Target, a bacterial transglycosylase SLT domain-containing protein: MEAQPEAEQEPELLYDVPMSDELQRYIREQAERQDVPFEIALAVIERESSYQPDAVSDTGDFGLMQINICNHRWLYEELGITDVMDPEQNIEAGLYILGQAFQKYDDPDKALMAYNMGDSGMKSAWSKGQHSSKYSRAVIETAQALKRKEH

Starting design, a 63-residue minibinder: MSEREKRKKRLEKAKKIFEKELEKNEKELENPSDDDEKEIAEFFEKYFKNRIRFFERQLKKLE

Folding the sequences together gives this model.
């Protein structure tokens, strides 16, 4: 019997989602790097693109995390992102942006609203008393459902 | 609507969006603020043109 590689370098926490195990592991790595809960990262990807790496919106959002084309220049400048249609580059870019929102806002609904509608949009909604959105609630509910399946 | 027609509409939408960004980038190429901005604009000119060409080839396959 050949010895198997040690598994302690790759946590076994993977979910049954429509993507390769390799890509899911990359998402986990990037989520950890950006201090974003792994289940939140997966829930955002589901909500944004239904896991479709070729998704395109009417307003110029691209890929798994729906990166808007207005971000492509600064993502290139800051992270060296050259192709947001590439699944791994999309994930790196999206989790960087989401991670910044979670670092800036302690409230998960506020951070997710900022990711989805931008800082200005989130601040406008909050000033009107909207302290969550359909988007933020759906992401949080999906992340919680994933955690329940883990157990 | 068929899956072929849905794919065609997605490709047409993506091409149109990239064409608009190429146009904006060409204005930056004409009046760059410094050498670094020129280099970035030259990279994105090539990037947008290559993506537009890719979408055109995919659309042709759906004819």
């Amino acid at each position: 019997m050949e010895a198997q590689p040690e598994a302690e370098q790759e946590p076994e926490l993977l979910y049954d989602v429509p993507m390769s195990d390799e890509l899911q592991r990359y998402i986990r790595e990037q989520a950890e790097r950006q201090d974003v809960p792994f289940e939140i990262a997966l829930a955002v990807i589901e909500r944004e693109s239904s896991y479709q790496p070729d998704a395109v919106s009417d307003t110029g959002d691209f890929g798994l995390m729906q990166i808007n084309i207005c971000n492509h220049r600064w993502l290139y400048e800051e992270l060296g992102i050259t192709d947001v249609m590439d699944p791994e580059q999309n994930i790196e870019a999206g989790l960087y942006i989401l991670g910044q929102a979670f670092q800036k806002y302690d409230d998960p609904d506020k951070a997710l609203m900022a990711y989805n509608m931008g800082d200005s949009g989130m601040k406008s909604a909050w000033s009107k008393g909207q302290h969550s959105s359909k988007y933020s609630r759906a992401v949080i509910e999906t992340a919680q459902a994933l955690k329940r399946k883990e157990h | 609507m068929s899956e072929r027609e849905k794919r065609k509409k997605r490709l047409e939408k993506a091409k149109k969006i990239f064409e608009k960004e190429l146009e904006k980038n060409e204005k930056e190429l004409e009046n760059p603020s410094d050498d670094d901005e020129k280099e970035i604009a030259e990279f994105f000119e090539k990037y947008f043109k290559n993506r537009i060409r890719f979408f055109e080839r995919q659309l042709k396959k759906l004819e």

The site on the target combines helical residues (Ile69, His72, Arg73, Tyr76 and Glu77) with loop residues on either side of them in sequence: Asp54, Val56, Asp58 to Gly60 and Phe62 before, and Ile81 to Met85 after. All structures and binding effects described here are computed predictions, and none is measured. The starting design, which serves as the initial running best, has no reliably predicted position on the target.

## Candidate 1: position 28

The substitution p.Glu28Lys reverses a charge in the binder's first helix. With the starting design unplaced, Glu28 has no assignable partner. Predicted binding is essentially unchanged. The candidate also fails to settle on the target, so the starting design remains the running best.

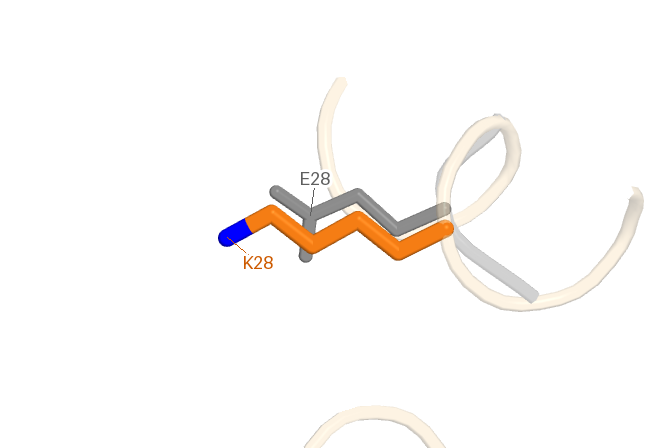
The p.Glu28Lys site, with the old binder laid onto the new pose and no target residue close enough to draw; close-ups show old side chains in gray, new ones in orange and target residues in blue. Throughout, dashed lines are the polar contacts of just the one model drawn; the text goes by what most predictions agree on, which may be fewer bonds.

## Candidate 2: positions 41 and 44

Here p.Ala41Leu enlarges one side chain in the second helix, while p.Phe44Met trades a rigid ring for a flexible hydrophobic chain. Neither original residue has dependable contacts.

Predicted binding is improved, and this becomes the running best. The binder now takes a defined position, with Met44 against the target's His72 and Arg73 and Leu41 making no lasting target contact. Methionine may adapt to this surface better than phenylalanine, or leucine may steady the binder's helix. Since they arrive together, neither can be given the credit.

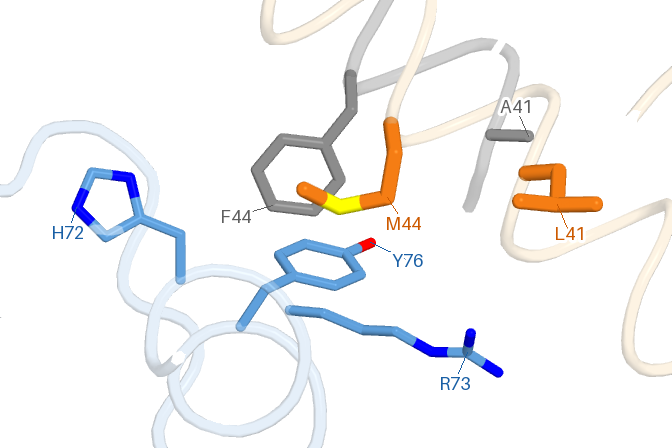
The p.Phe44Met and p.Ala41Leu candidate, with target His72, Arg73 and Tyr76.

## Candidate 3: position 40

Binder Ile40, in the second helix, rests against the target's Arg73 and Glu77, and p.Ile40Val shortens it by one carbon. This leaves predicted binding about where it was. Valine reaches the same partners, suggesting that the extra carbon adds little. The running best keeps isoleucine.

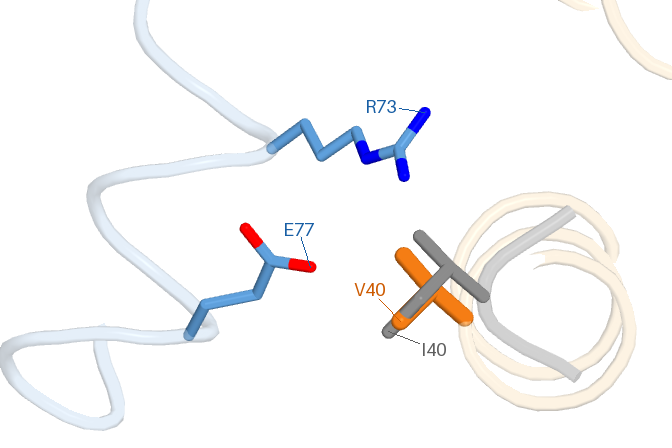
The p.Ile40Val substitution beside target Arg73 and Glu77.

## Candidate 4: position 18

The substitution p.Phe18Glu puts an acid in the first helix, where the binder's ring lies against target Phe62 and Ile69. Predicted binding is reduced, and the candidate is dropped. It no longer has a dependable placement. A carboxylate is costly to bury beside nonpolar side chains, and it probably cannot replace the ring's packing.

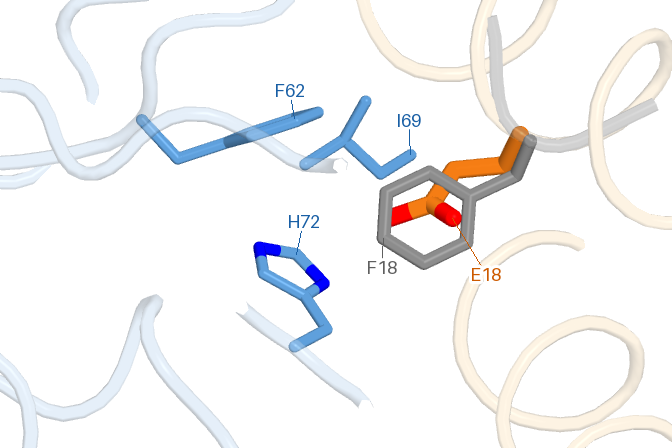
The p.Phe18Glu substitution with target Phe62, Ile69 and His72.

## Candidate 5: position 21

One turn along, binder Glu21 also touches target Ile69, and p.Glu21Ile makes it hydrophobic. The result is reduced predicted binding, with no trustworthy docking position, so Glu21 stays.

The contacts do not explain this, since isoleucine looks like a natural partner for isoleucine. One possibility is that glutamate packs with its carbon stem while leaving its charge in water, an arrangement a shorter, branched side chain cannot copy.

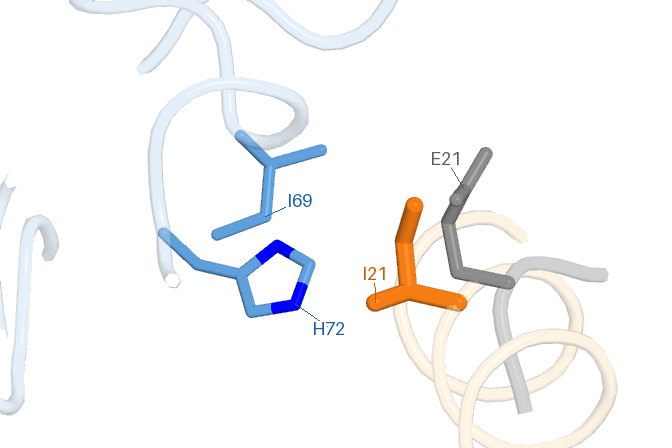
The p.Glu21Ile substitution near target Ile69 and His72.

## Candidate 6: position 44

With p.Met44His, a polar ring replaces the binder methionine that leans on target His72 and Arg73. Predicted binding is reduced and the placement becomes uncertain, so the running best retains methionine. Both ring side chains seen here, phenylalanine and histidine, occur in poorly placed designs. That fits a preference for a flexible nonpolar chain, although the phenylalanine designs also lack Leu41.

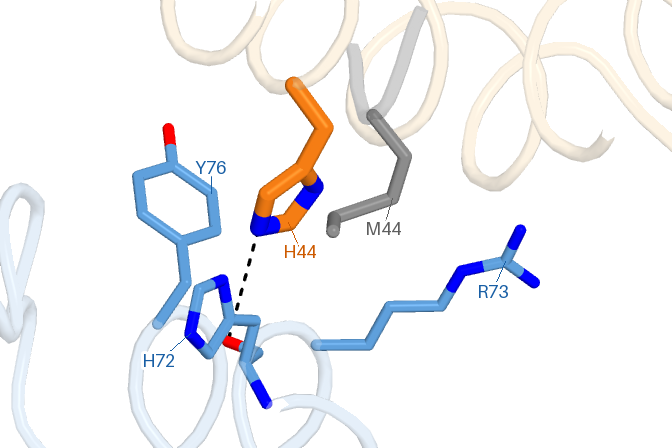
The p.Met44His substitution with target His72, Arg73 and Tyr76.

## Candidate 7: position 18

The substitution p.Phe18Trp enlarges the binder ring that contacts target Phe62 and Ile69 while keeping it aromatic. Predicted binding is greatly reduced, and the candidate is set aside. No reliable arrangement of the complex emerges. The indole is probably too bulky for this space. Taken with the glutamate result, this suggests that the position needs both nonpolar character and the right size.

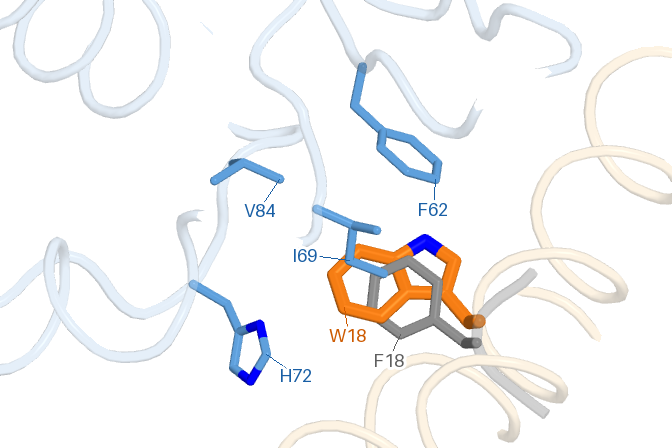
The p.Phe18Trp substitution among target Phe62, Ile69, His72 and Val84.

## Candidate 8: position 10

In the first helix, binder Arg10 lies against target Asp54, forming a salt bridge with it and a hydrogen bond to its backbone. The substitution p.Arg10Lys keeps the charge but removes the guanidinium group.

Predicted binding shows no real change, and Arg10 is retained. Lysine gives up the Asp54 interactions and only grazes target Val56, while binder Phe43 picks up a contact with target Thr82. Either the salt bridge is worth little, as is common for exposed ion pairs, or the new packing offsets its loss.

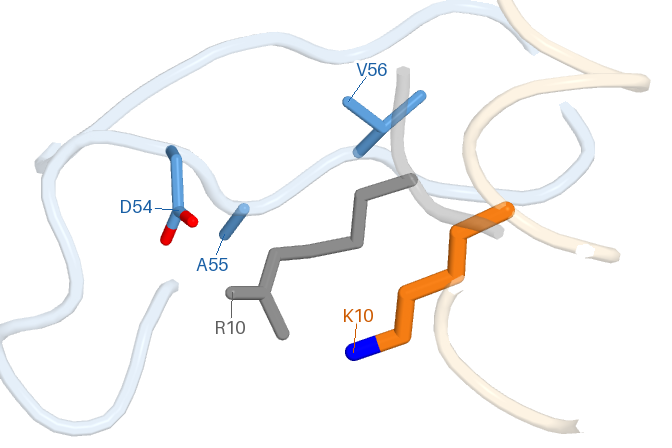
The p.Arg10Lys substitution near target Asp54, Ala55 and Val56.

## Candidate 9: position 47

Binder Tyr47, in the second helix, hydrogen bonds to target His72 and packs against both His72 and Thr82. Its hydroxyl is removed by p.Tyr47Phe. This candidate has reduced predicted binding and is not kept. Its position on the target is no longer well defined, which suggests that the hydrogen bond helps locate the binder.

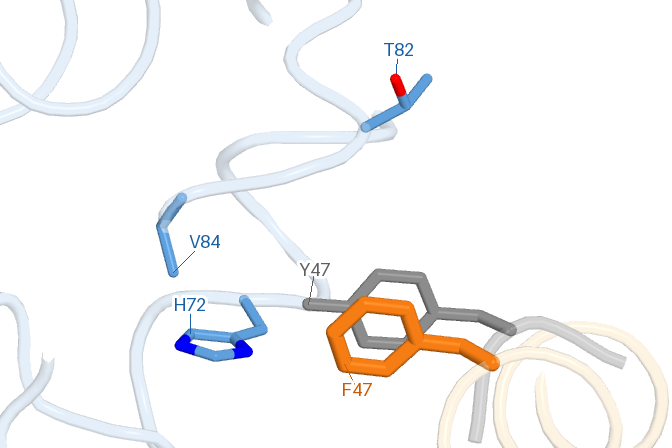
The p.Tyr47Phe substitution with target His72, Thr82 and Val84.

## Candidate 10: position 43

The substitution p.Phe43Ala cuts a second-helix ring, which rests on target Tyr76, back to a methyl group. Predicted binding is greatly improved, making this the new running best.

Alanine still touches Tyr76, and binder Met44 now reaches it too. The likely reading is that phenylalanine crowds the target's tyrosine, and that a small residue lets the helix settle closer. An aromatic pair can look favorable while obstructing a better fit for its neighbors.

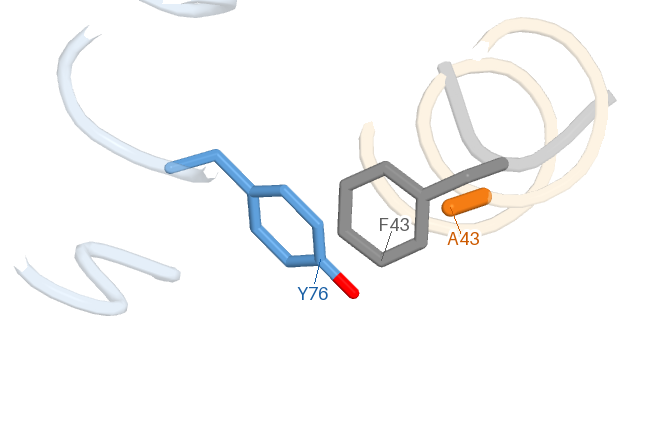
The p.Phe43Ala substitution facing target Tyr76.

## Candidate 11: position 51

Further along the second helix, binder Arg51 lies against target Asp83 and forms a salt bridge with it. The substitution p.Arg51His offers a shorter, mostly neutral side chain. A large improvement in predicted binding follows, and His51 joins the running best.

Histidine loses the salt bridge but stays against Asp83 and hydrogen bonds to the backbone of target Val84. Elsewhere, binder Ala14 meets target Phe62 and binder Phe54 meets target Met85. Binder Arg10 moves from target Asp54 to Val56, giving up its salt bridge, and binder Lys13 leaves Val56. These shifts suggest that the compact ring lets both helices seat differently, with a backbone hydrogen bond and nonpolar packing outweighing the lost ion pairs.

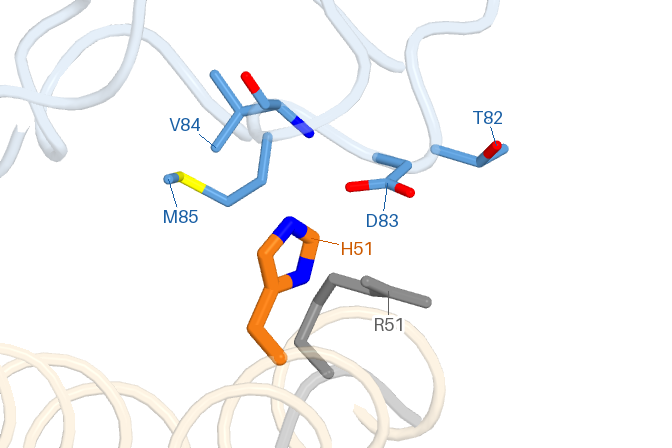
The p.Arg51His substitution beside target Thr82, Asp83, Val84 and Met85.

## Candidate 12: positions 13 and 26

This candidate pairs p.Lys13Arg with p.Glu26Leu in the first helix. Binder Lys13 touches target Asp58, whereas Glu26 has no consistent target partner. Predicted binding is effectively unchanged, and neither substitution is adopted. Arginine keeps the Asp58 contact and leucine finds none, as might be expected from a like-for-like exchange plus a change outside the interface.

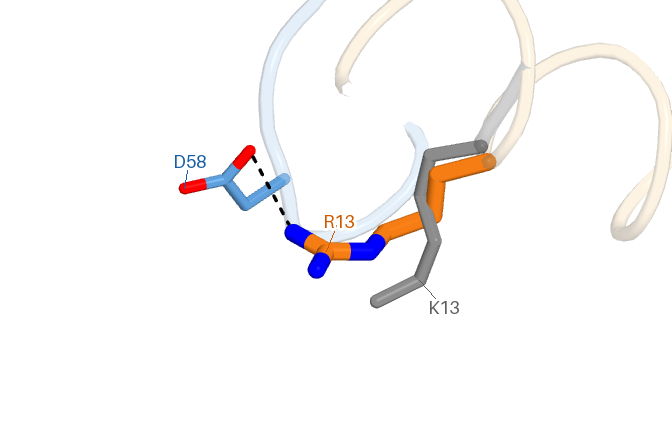
The p.Lys13Arg substitution beside target Asp58.

## Candidate 13: positions 36 and 40

In the second helix, p.Asp36Asn neutralizes a binder residue with no regular target contact, and p.Ile40Val trims the one resting on target Arg73 and Glu77. Together they leave predicted binding much the same, so the running best stands. Asn36 gains no partner and Val40 keeps those of isoleucine, again suggesting that either branched side chain serves.

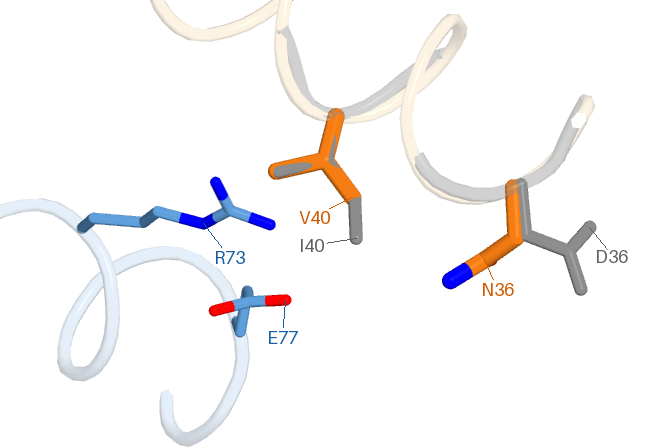
The p.Ile40Val and p.Asp36Asn candidate, with target Arg73 and Glu77.

## Candidate 14: position 36

Now p.Asp36Asn is made alone, at a binder position that does not steadily touch the target. There is no appreciable change in predicted binding, and Asp36 stays. Asparagine likewise remains out of contact, so this charge appears to matter little.

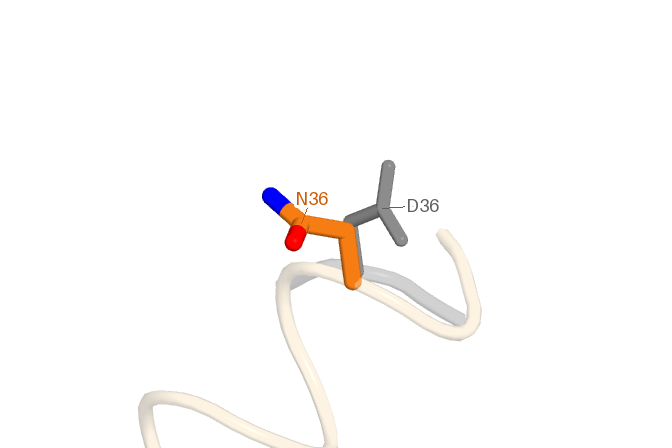
The p.Asp36Asn site, with no target residue near enough to draw.

## Candidate 15: position 47

The substitution p.Tyr47Phe returns, now in a binder carrying Ala43 and His51. Tyr47 still hydrogen bonds to target His72 and lies against His72 and Thr82. Predicted binding is sharply reduced, and tyrosine is kept.

This time the complex stays defined. Phe47 touches target His72, Thr82, Asp83 and Val84, and binder Arg10 gains a hydrogen bond to the backbone of target Val56. However, the hydrogen bond to His72 is gone, binder Phe18 loses His72, and binder Phe55 loses target Met85. The hydroxyl probably holds the binder in register, and broader packing by the bare ring does not make up for it.

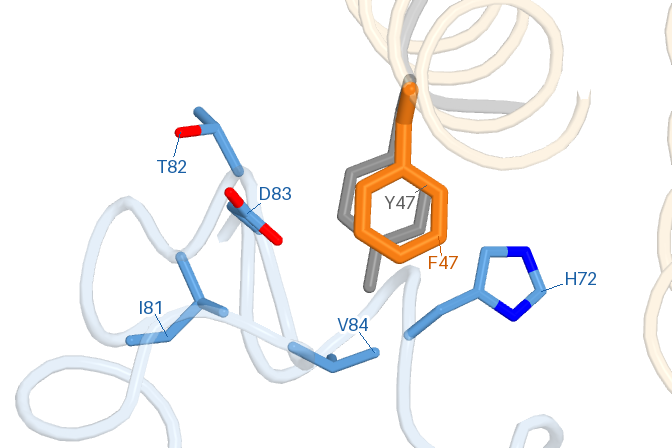
The p.Tyr47Phe substitution among target His72, Ile81, Thr82, Asp83 and Val84.

## Candidate 16: position 30

Binder Glu30, late in the first helix, has no persistent target contact, and p.Glu30Ala removes its charge and most of its length. Predicted binding holds about level. Alanine also lies outside the interface, which probably explains the indifference, and the substitution is not carried forward.

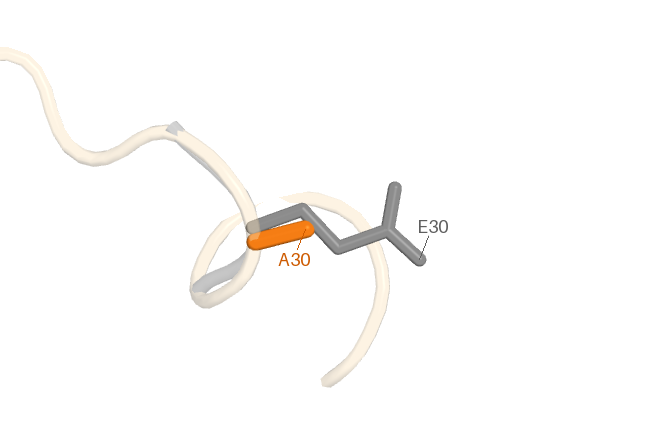
The p.Glu30Ala site, with no target residue within drawing range.

## Candidate 17: positions 26 and 36

Combining p.Glu26Leu and p.Asp36Asn removes an acid from each binder helix, neither in steady contact with the target. Predicted binding is again about unchanged, as is the running best. Neither replacement finds a partner, and making the binder less negative at these positions appears to offer nothing.

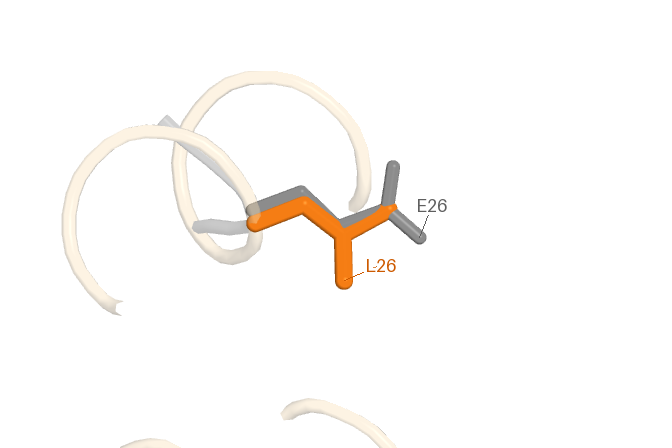
The p.Glu26Leu site, with no target residue close enough to show.

## Candidate 18: position 10

The substitution p.Arg10Lys is revisited with binder Arg10 now resting on target Val56. The exchange makes little difference to predicted binding, and arginine stays. Lysine touches Val56 as well, presumably because either residue's carbon chain can supply that contact.

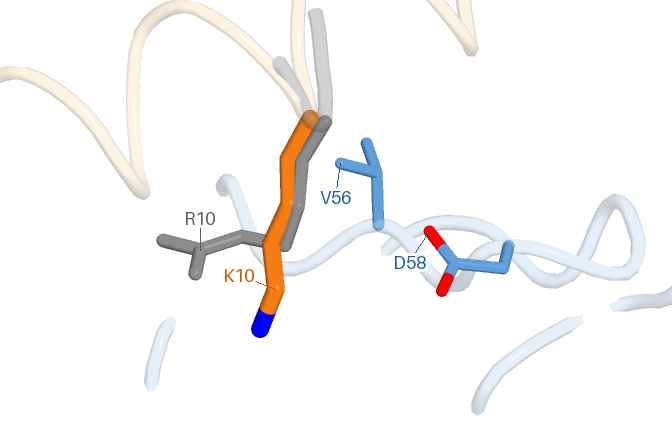
The p.Arg10Lys substitution near target Val56 and Asp58.

## The resulting design

The best design overall is candidate 11, which carries p.Ala41Leu, p.Phe43Ala, p.Phe44Met and p.Arg51His. Its predicted binding is greatly improved over the start, and its interface is modelled with confidence.

Final sequence: MSEREKRKKRLEKAKKIFEKELEKNEKELENPSDDDEKEILEAMEKYFKNHIRFFERQLKKLE

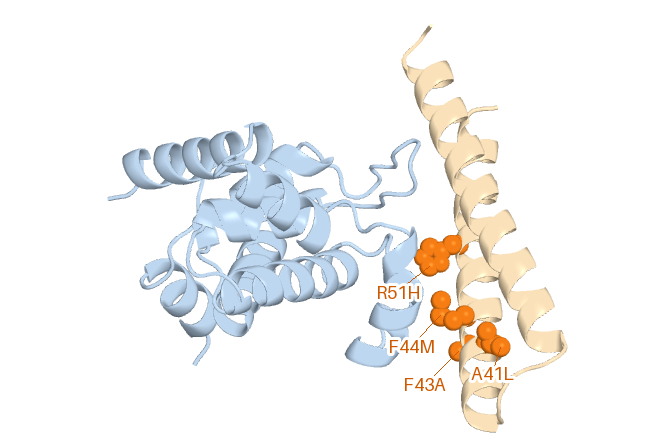
The whole final complex, with the target in pale blue, the binder in pale orange and side chains that differ from the start as orange spheres.

## What the target favors

Along the binder's second helix, the predictions favor a small residue at 43 facing target Tyr76, beside a flexible methionine at 44 that reaches target Arg73 and Tyr76. They favor tyrosine at 47 for its hydrogen bond to target His72, and histidine at 51 for its reach to the backbone of target Val84. Position 40 accepts isoleucine or valine.

On the first helix, they favor phenylalanine at 18 against target Phe62, Ile69 and His72, and glutamate over isoleucine at 21. Arginine or lysine appears to serve at 10 and 13, and the changes tried at 26, 30 and 36 have little predicted effect.

Other contacts appear in the model but are untested by substitution. Binder Ala14, Ile17, Phe54 and Phe55 together cover the target's nonpolar Val56, Phe62, Ile69 and Met85. Binder Arg7 and Glu37 form salt bridges with target Asp54 and Arg73, respectively.

The predictions argue against a bulky ring at binder position 43, an acid or a larger ring at 18, histidine at 44 and loss of the hydroxyl at 47. They also argue against keeping arginine at 51 merely for its salt bridge: on this surface, they favor close fit and well-placed hydrogen bonds over the ion pairs tested.